The surface of this transposase zinc-ribbon domain-containing protein poses a mixed chemical problem. Arginine and lysine side chains lie among aromatic and aliphatic groups, mostly on short strands and loops, so a binder must accommodate flexible positive charges while covering the nonpolar surface between them.

Target sequence: MQMDGSSMIFPSSEALPQSPLPARPKEPHSPERELEQLRWARSRPVCPHCGFRHAYRLEGSQRVRFKCARCRKQYSARRGTVMERSNVPTAGWLTALRLFISAPGAGLPARIERATGVSYKTAWSMVQRMRAAPEDPLILGLRQTTPPPG

Starting sequence of the 91-residue minibinder: MEKEEVLIIMNALFAYLEEDEENVYTATEKEVEILDKHSKLIDRFIRWVGKKVKSPEEKKKVLKYLKENLGEDFISEEKLFSLLDKYKKLQ

Predicted structure:
Amino acid sequence: MQMDGSSMIFPSSEALPQSPLPARPKEPHSPERELEQLRWARSRPVCPHCGFRHAYRLEGSQRVRFKCARCRKQYSARRGTVMERSNVPTAGWLTALRLFISAPGAGLPARIERATGVSYKTAWSMVQRMRAAPEDPLILGLRQTTPPPG
Amino acid sequence: MEKEEVLIIMNALFAYLEEDEENVYTATEKEVEILDKHSKLIDRFIRWVGKKVKSPEEKKKVLKYLKENLGEDFISEEKLFSLLDKYKKLQ
Repeated sequence: MQMDGSSMIFPSSEALPQSPLPARPKEPHSPERELEQLRWARSRPVCPHCGFRHAYRLEGSQRVRFKCARCRKQYSARRGTVMERSNVPTAGWLTALRLFISAPGAGLPARIERATGVSYKTAWSMVQRMRAAPEDPLILGLRQTTPPPG
Repeated sequence: MEKEEVLIIMNALFAYLEEDEENVYTATEKEVEILDKHSKLIDRFIRWVGKKVKSPEEKKKVLKYLKENLGEDFISEEKLFSLLDKYKKLQ
């Protein structure tokens, strides 16, 4: 049988068969991709409603969403993390999380303010969230990717 | 099933087989509506893979086999699962 394995993709559709990737230009280390990798330990997303591990990734104008392939409910990687219901952009949160882990201690809100440009009040609120959630999946994920001392 | 829907569905099935857990299939909202419309087919495929394919390495082999053996008129669910069963017989 001489089939080149691509004929199903090419039923005379000239625009789509040549590009199997409909999504467009995404750096592997974009803030949203970093969040997703931390959130689920570089594994597939887990639906918070039904536990299913297959979802479709939707890039919106502001945030990425996931639609569960089984229950069809939408969710985000922020759900269940310190970032939930925060208006601070993902890049700012990732910076703050790294500072929380690598340089804790007095003056952390000021260091976050300086590094991210958020207000001091916002930085202080972020620190409160992180301190209150030692088992947050983003915090746990970053600690696991931090080289051990010694 | 329309030609465009077949392409969208097959791209999603191929992405599932690639087992690249960092590269979830990224789709437009319109494409997701189509995938939801055909969720029974996709569920059957996922169940077949879960039952018959035991490793990520075998998923890649199934993907290669499907790409090499699907014809121009592969749009039927029966043809897809016939090829999948044929793959297992060759193992």

All complexes described here are models, and the binding outcomes drawn from them are predictions rather than measurements. Each step makes replacements in the baseline, the best binder so far, and is compared with it.

## Step 1: Glu18→Arg

Binder Glu18 lies in a loop and has no persistent target partner. Glu18→Arg appears to improve predicted binding and is carried forward. The binder shifts, its Arg18 and Asn23 form backbone hydrogen bonds with target Arg44, and its Glu21 bonds to target Gln37. The benefit probably comes from repositioning the loop, since the new charge forms no salt bridge.

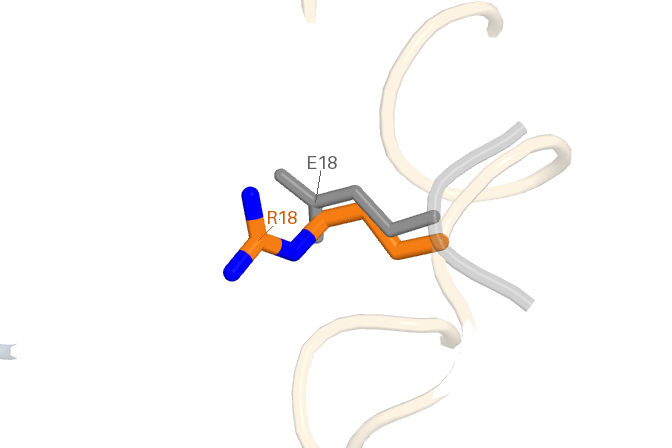
Glu18→Arg, with the old side chain gray and the new one orange; target residues, blue in other close-ups, are too distant to be drawn. Dashes in these pictures mark polar contacts in a single prediction; the text goes by what most predictions agree on, which may be fewer bonds.

## Step 2: Asn23→His/Val24→Leu

In the same binder loop, Asn23 contacts target Arg44, while Val24 nestles among target Pro45, Tyr56, Arg57 and Phe66. Should both replacements be made, recognition is predicted to deteriorate, so the baseline stands. His23 still touches target Arg44 but loses the backbone hydrogen bond, and Leu24 trades target Tyr56 and Arg57 for Ala55. Either change could be responsible.

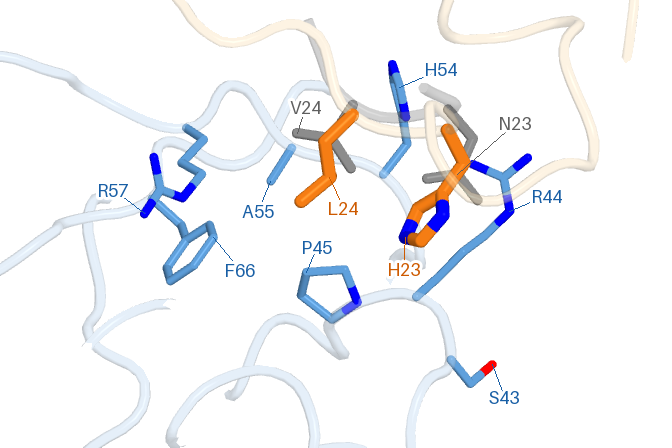
Asn23→His/Val24→Leu with target Arg44, Pro45, Ala55, Arg57 and Phe66.

## Step 3: Val24→Leu

Binder Val24 is now replaced alone in its pocket. Once Val24→Leu is made, the modelled interaction is severely undermined, and valine stays. Leucine again meets target Pro45, Ala55 and Phe66, while binder Tyr16 and Asn23 lose interactions with target Arg44. The longer side chain probably displaces the loop from a pocket that fits valine closely.

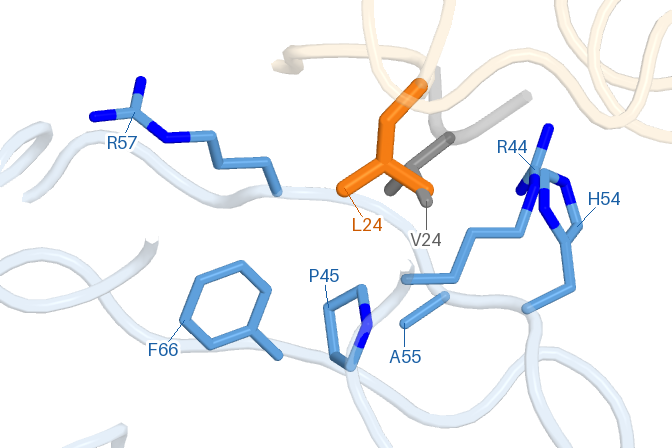
Val24→Leu with target Arg44, Pro45, Ala55 and Phe66.

## Step 4: Glu19→Gly/Val24→Glu/Ile46→His/Lys51→Arg

Binder Val24 fills its pocket and Ile46, in helix 2, rests against target Phe52 and His54; binder Glu19 (loop) and Lys51 (helix 2) have no lasting partners. The combination appears to impair predicted binding and is dropped. Glu24 leaves the pocket to pair with target Arg33, close to the like charge of target Glu36. His46 meets target Phe52 and Ala69, Gly19 grazes target Arg44, and Arg51 remains free. The vacated pocket is a plausible cause, though not isolated here.

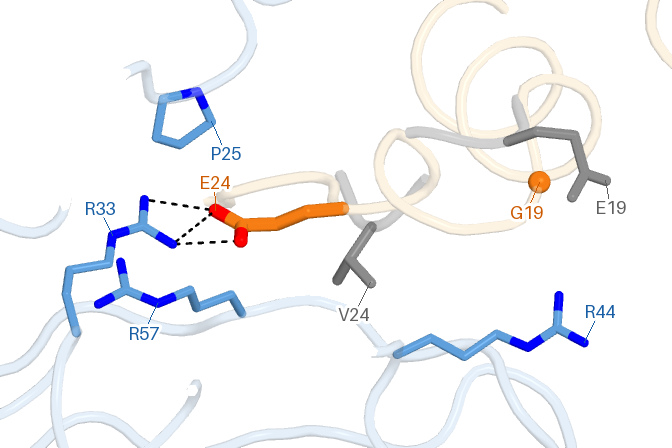
Val24→Glu and Glu19→Gly with target Pro25, Arg33, Arg44 and Arg57.

## Step 5: Ala15→Ser/Lys67→Ile

Binder Ala15, in helix 1, grazes target Arg44, and binder Lys67, in helix 3, has no stable contact. Should both be replaced, recognition is expected to deteriorate, and neither change is kept. Ser15 and Ile67 only brush target His54 and Pro17, respectively, while the binder loop loses hydrogen bonds to target Gln37 and Arg44. The faint new contacts do not explain this rearrangement.

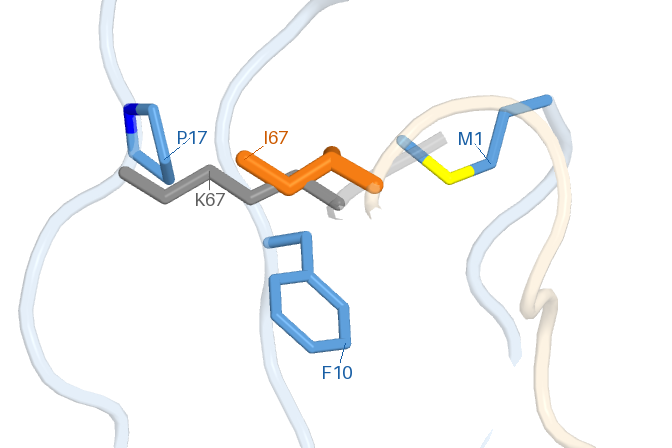
Binder Lys67→Ile with target Met1, Phe10 and Pro17.

## Step 6: Ala27→Leu

Binder loop residue Ala27 is hydrogen-bonded to target Arg57, backbone to backbone. Once Ala27→Leu is made, the predicted interaction is greatly undermined, so alanine is retained. The binder can no longer be placed reliably. Backbone pairing requires a close approach, which may leave no room for leucine.

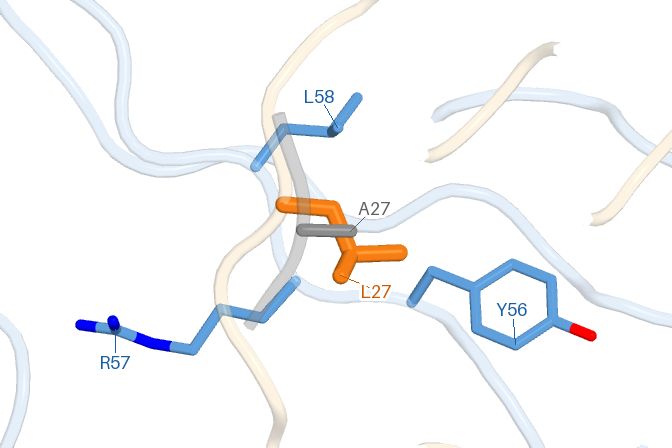
Ala27→Leu with target Tyr56, Arg57 and Leu58.

## Step 7: Val24→Glu

Binder Val24, against target Pro45, Tyr56, Arg57 and Phe66, is the only residue changed. Val24→Glu appears to impair modelled binding severely and is discarded. The binder adopts a different pose, with Glu24 forming salt bridges to target Arg33 and Arg57 near target Glu36. These ion pairs apparently cannot substitute for a snug nonpolar fit.

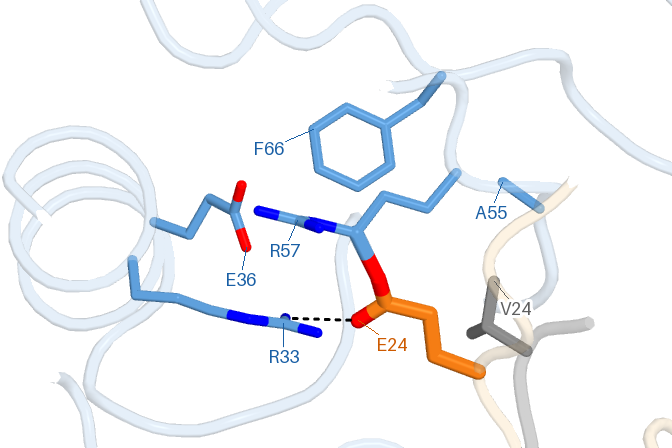
Val24→Glu with target Arg33, Glu36, Arg57 and Phe66.

## Step 8: Ala15→Glu

Binder Ala15 lies just within reach of target Arg44. Should it become glutamate, recognition is predicted to deteriorate, leaving the baseline in place. Glu15 only skims target Ala23. Binder Glu22 gains a salt bridge to target Arg42, but the hydrogen bonds acquired in step 1 disappear, probably outweighing that gain.

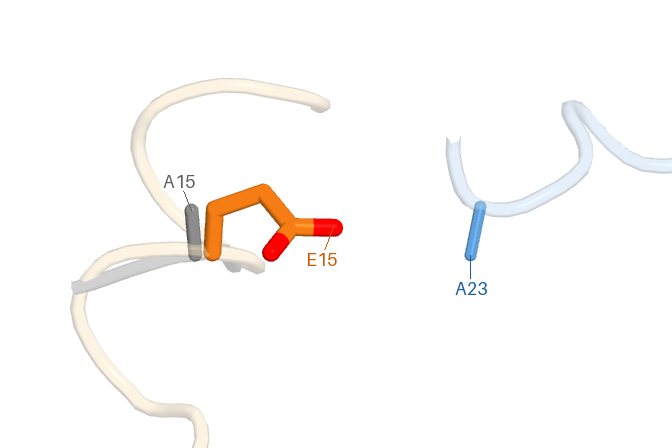
Ala15→Glu with target Ala23.

## Step 9: Val32→Arg/Leu35→Lys

On binder helix 2, Val32 lies against target Leu58 and Lys67, and Leu35 against target Tyr56. Once both are replaced, the computed interaction is badly undermined, and the pair is rejected. No dependable complex emerges. Exchanging nonpolar contacts for positive charges beside a target lysine is likely unfavorable, although the individual effects are unresolved.

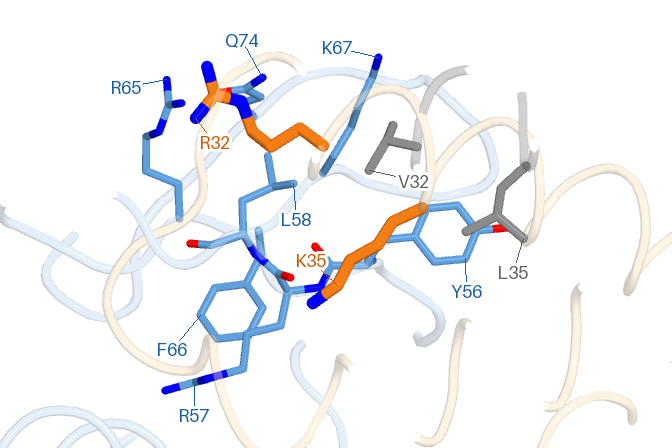
Val32→Arg/Leu35→Lys with target Tyr56, Leu58, Arg65 and Lys67.

## Step 10: Ala12→Glu/Glu29→Leu

Binder Ala12 (helix 1) lightly contacts target His54 and Tyr56, and binder Glu29 (helix 2) brushes target Leu58 and Arg65. The pair appears to impair predicted binding sharply and is not kept. The binder's placement becomes uncertain. Glu12 may crowd the target's aromatic rings, or Leu29 may remove a useful attraction to target Arg65.

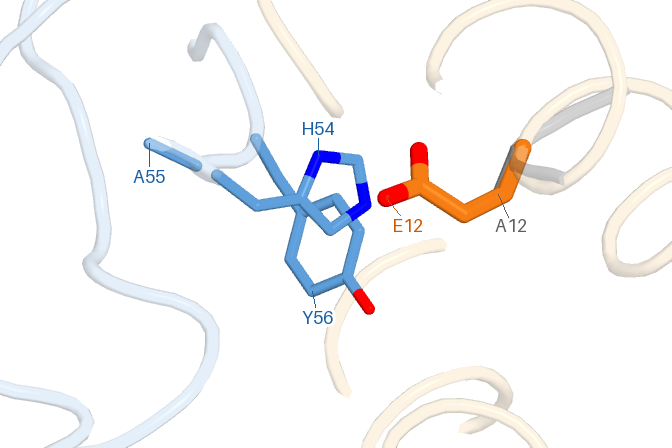
Ala12→Glu with target His54, Ala55 and Tyr56.

## Step 11: Asn11→Ser/Glu21→Pro/Tyr25→Phe/Asp36→Leu

Binder Asn11 (helix 1) has no regular partner. In the binder loop, Glu21 bonds to target Gln37 and Tyr25 to the backbone of target Arg57, while Asp36 (helix 2) forms salt bridges with target Lys67 and Arg72. Should all four be replaced, recognition is predicted to improve, and this variant becomes the baseline.

Leu36 lies against target Lys67, Ala69 and Arg72, Pro21 meets target Arg42, and Ser11 grazes target Pro22. Phe25 keeps the backbone bond and adds contact with target Arg24. Elsewhere, binder Leu7 and Met10 reach target Leu21 and binder Glu22 pairs with target Arg33, although binder Tyr16 and Arg18 lose their bonds to target Arg44. Nonpolar contact with the aliphatic stems of basic side chains may explain the gain, but no single replacement can be credited.

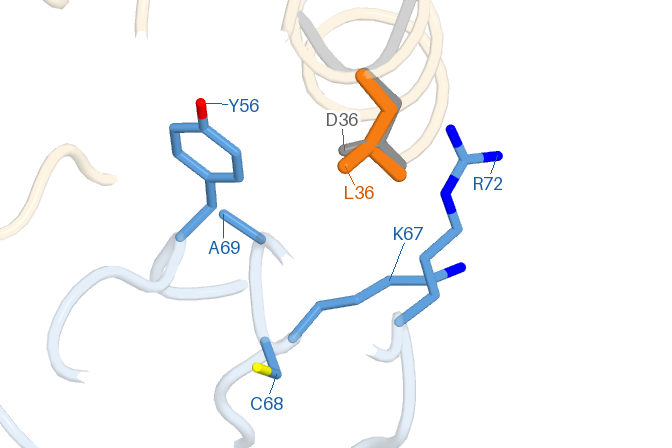
Asp36→Leu with target Tyr56, Lys67, Ala69 and Arg72.

## Step 12: Asn23→Thr

Binder Asn23 rests against target Arg44. Once Asn23→Thr is made, the predicted interaction is essentially preserved, and the baseline stands. Thr23 brushes target Lys26, and the salt bridge from binder Glu22 to target Arg33 lapses, suggesting that this bridge contributes little.

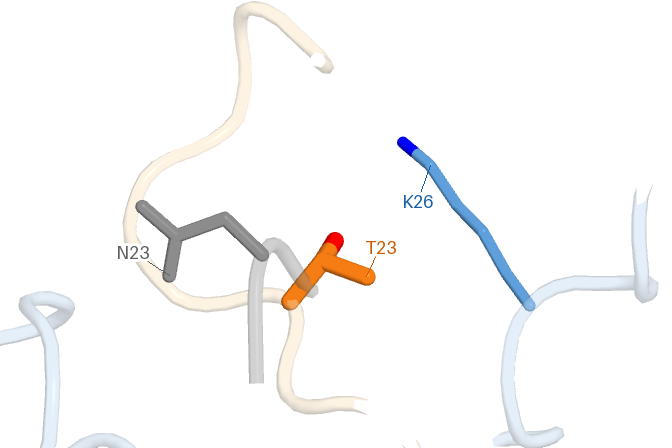
Asn23→Thr with target Lys26.

## Step 13: Thr26→Phe/Lys67→Gln

Binder loop residue Thr26 has a backbone hydrogen bond with target Arg24 and contacts target Glu27, Arg57 and Glu59; binder Lys67 merely skims target Ser19. The replacements appear to impair modelled binding greatly and are dropped. No reliable arrangement is found. A phenyl ring in the close, polar surroundings of Thr26 is the likelier cause, though it is not tested alone.

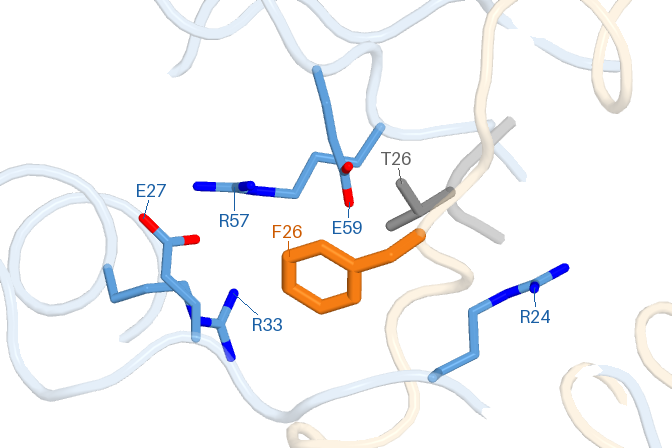
Thr26→Phe with target Arg24, Glu27, Arg57 and Glu59.

## Step 14: Ser11→Asn

Binder Ser11, in marginal contact with target Pro22, reverts to its starting identity. Should Ser11→Asn be made, recognition is expected to continue about unaltered, so serine stays. Asn11 only grazes target Leu21, which suggests that the gain in step 11 comes from the other replacements.

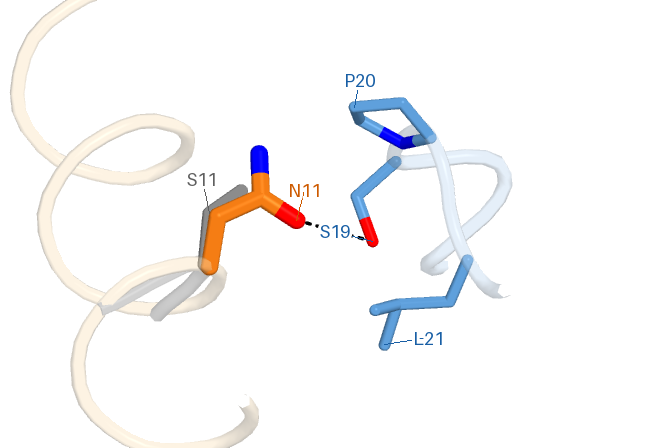
Ser11→Asn with target Ser19, Pro20 and Leu21.

## Step 15: Phe14→Arg/Asp20→Ser/Glu29→Ile/Leu35→Phe

Binder Phe14 (helix 1) and Leu35 cover target Leu21 and Tyr56, respectively, while binder Asp20 (loop) and Glu29 pair with target Lys26 and Arg65. Once these replacements are made, the computed interaction is severely undermined, and none is retained. The complex is too uncertain to assign contacts. Removing the acidic partners while disturbing nonpolar contacts offers several inseparable explanations.

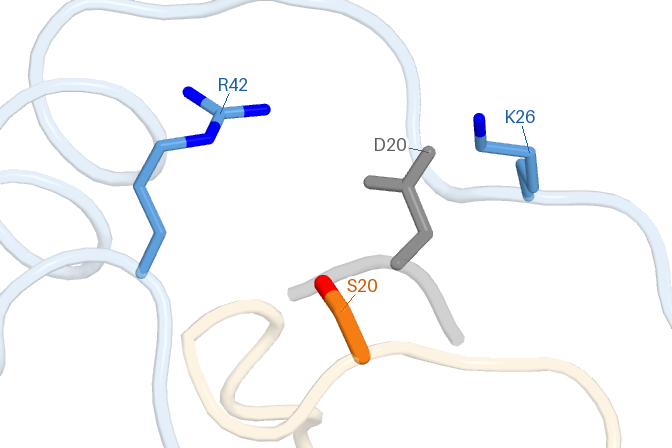
Asp20→Ser with target Lys26 and Arg42.

## Step 16: Leu70→Tyr

Leu70, in a later binder loop, lightly touches target Pro20. Leu70→Tyr appears to have no appreciable effect on predicted binding and is not adopted. The ring settles against target Pro20 and Leu21, but binder Glu22 and Thr26 lose contacts, possibly offsetting the addition.

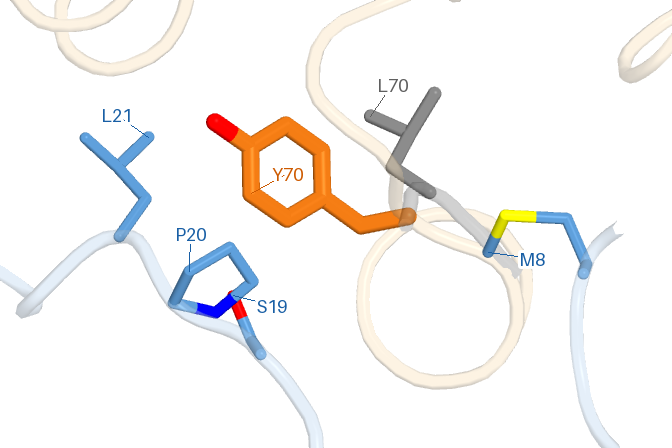
Leu70→Tyr with target Met8, Ser19, Pro20 and Leu21.

## Step 17: Ala15→Ser/Asn23→His

In this baseline, binder Ala15 has no consistent partner, and binder Asn23 leans on target Arg44. Should both be replaced, recognition is predicted to improve, and both changes are carried forward. Ser15 remains free and His23 scarcely reaches target Arg44, but binder Tyr16 now hydrogen-bonds to target His54 and binder Glu22 meets target Ser43. The benefit therefore seems indirect. These replacements also occur in the unfavorable pairs of steps 2 and 5, so their effects may depend on the surrounding sequence.

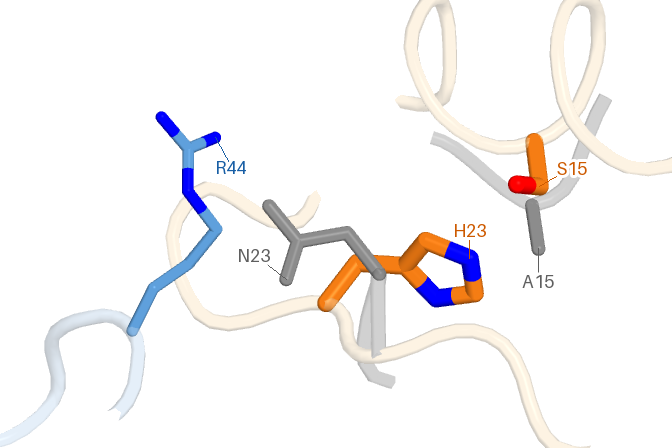
Ala15→Ser/Asn23→His with target Arg44.

## Step 18: Thr26→Trp

Binder Thr26 now hydrogen-bonds to target Arg57 and lies against it and target Glu59. Once Thr26→Trp is made, the modelled interaction is greatly undermined, so threonine remains. The binder has no well-defined position. Together with step 13, this suggests that a large aromatic group cannot replace a small polar one here.

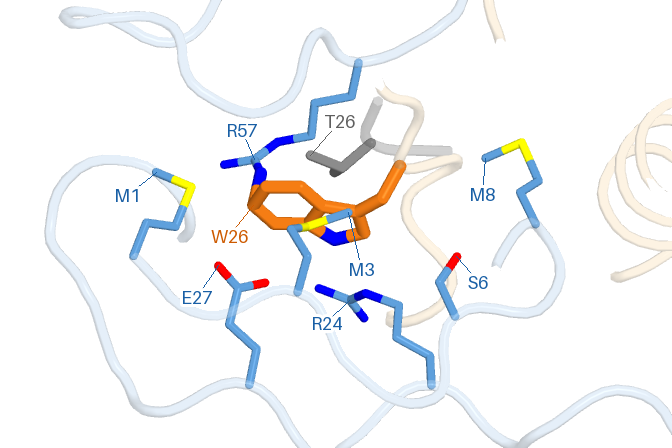
Thr26→Trp with target Arg24, Glu27 and Arg57.

## The resulting interface

The best design is that of step 17, with far better predicted binding than the start and a confidently modelled interface. It carries Asn11→Ser/Ala15→Ser/Glu18→Arg/Glu21→Pro/Asn23→His/Tyr25→Phe/Asp36→Leu.

Final sequence: MEKEEVLIIMSALFSYLREDPEHVFTATEKEVEILLKHSKLIDRFIRWVGKKVKSPEEKKKVLKYLKENLGEDFISEEKLFSLLDKYKKLQ

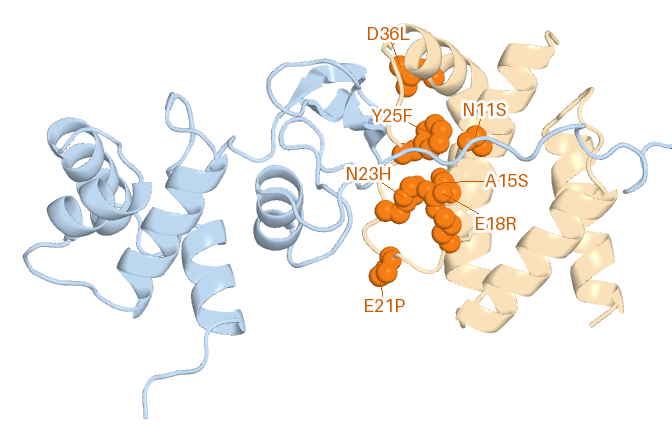
The whole final complex, with the target pale blue, the binder pale orange and side chains that differ from the start as orange spheres.

The predictions favor a binder whose residues 24 to 27 run closely along target Arg57 to Glu59, held by backbone hydrogen bonds. This segment does best with compact, nonpolar Val24 in the pocket of target Pro45, Tyr56, Arg57 and Phe66, followed by aromatic Phe25, small polar Thr26 and small Ala27.

On binder helix 2, the favored design presents nonpolar Val32, Leu35 and Leu36 to target Tyr56, Leu58, Lys67, Ala69 and Arg72, with flanking Glu31 and Glu33 pairing with target Arg24 and Lys67. Binder Tyr16 and Ile46 cover target His54, whereas binder positions 11, 23 and 70 tolerate some variation. The predictions disfavor extra length or negative charge at binder position 24 and bulk at 26 or 27, as well as glutamate at 15 and positive charges placed together at 32 and 35.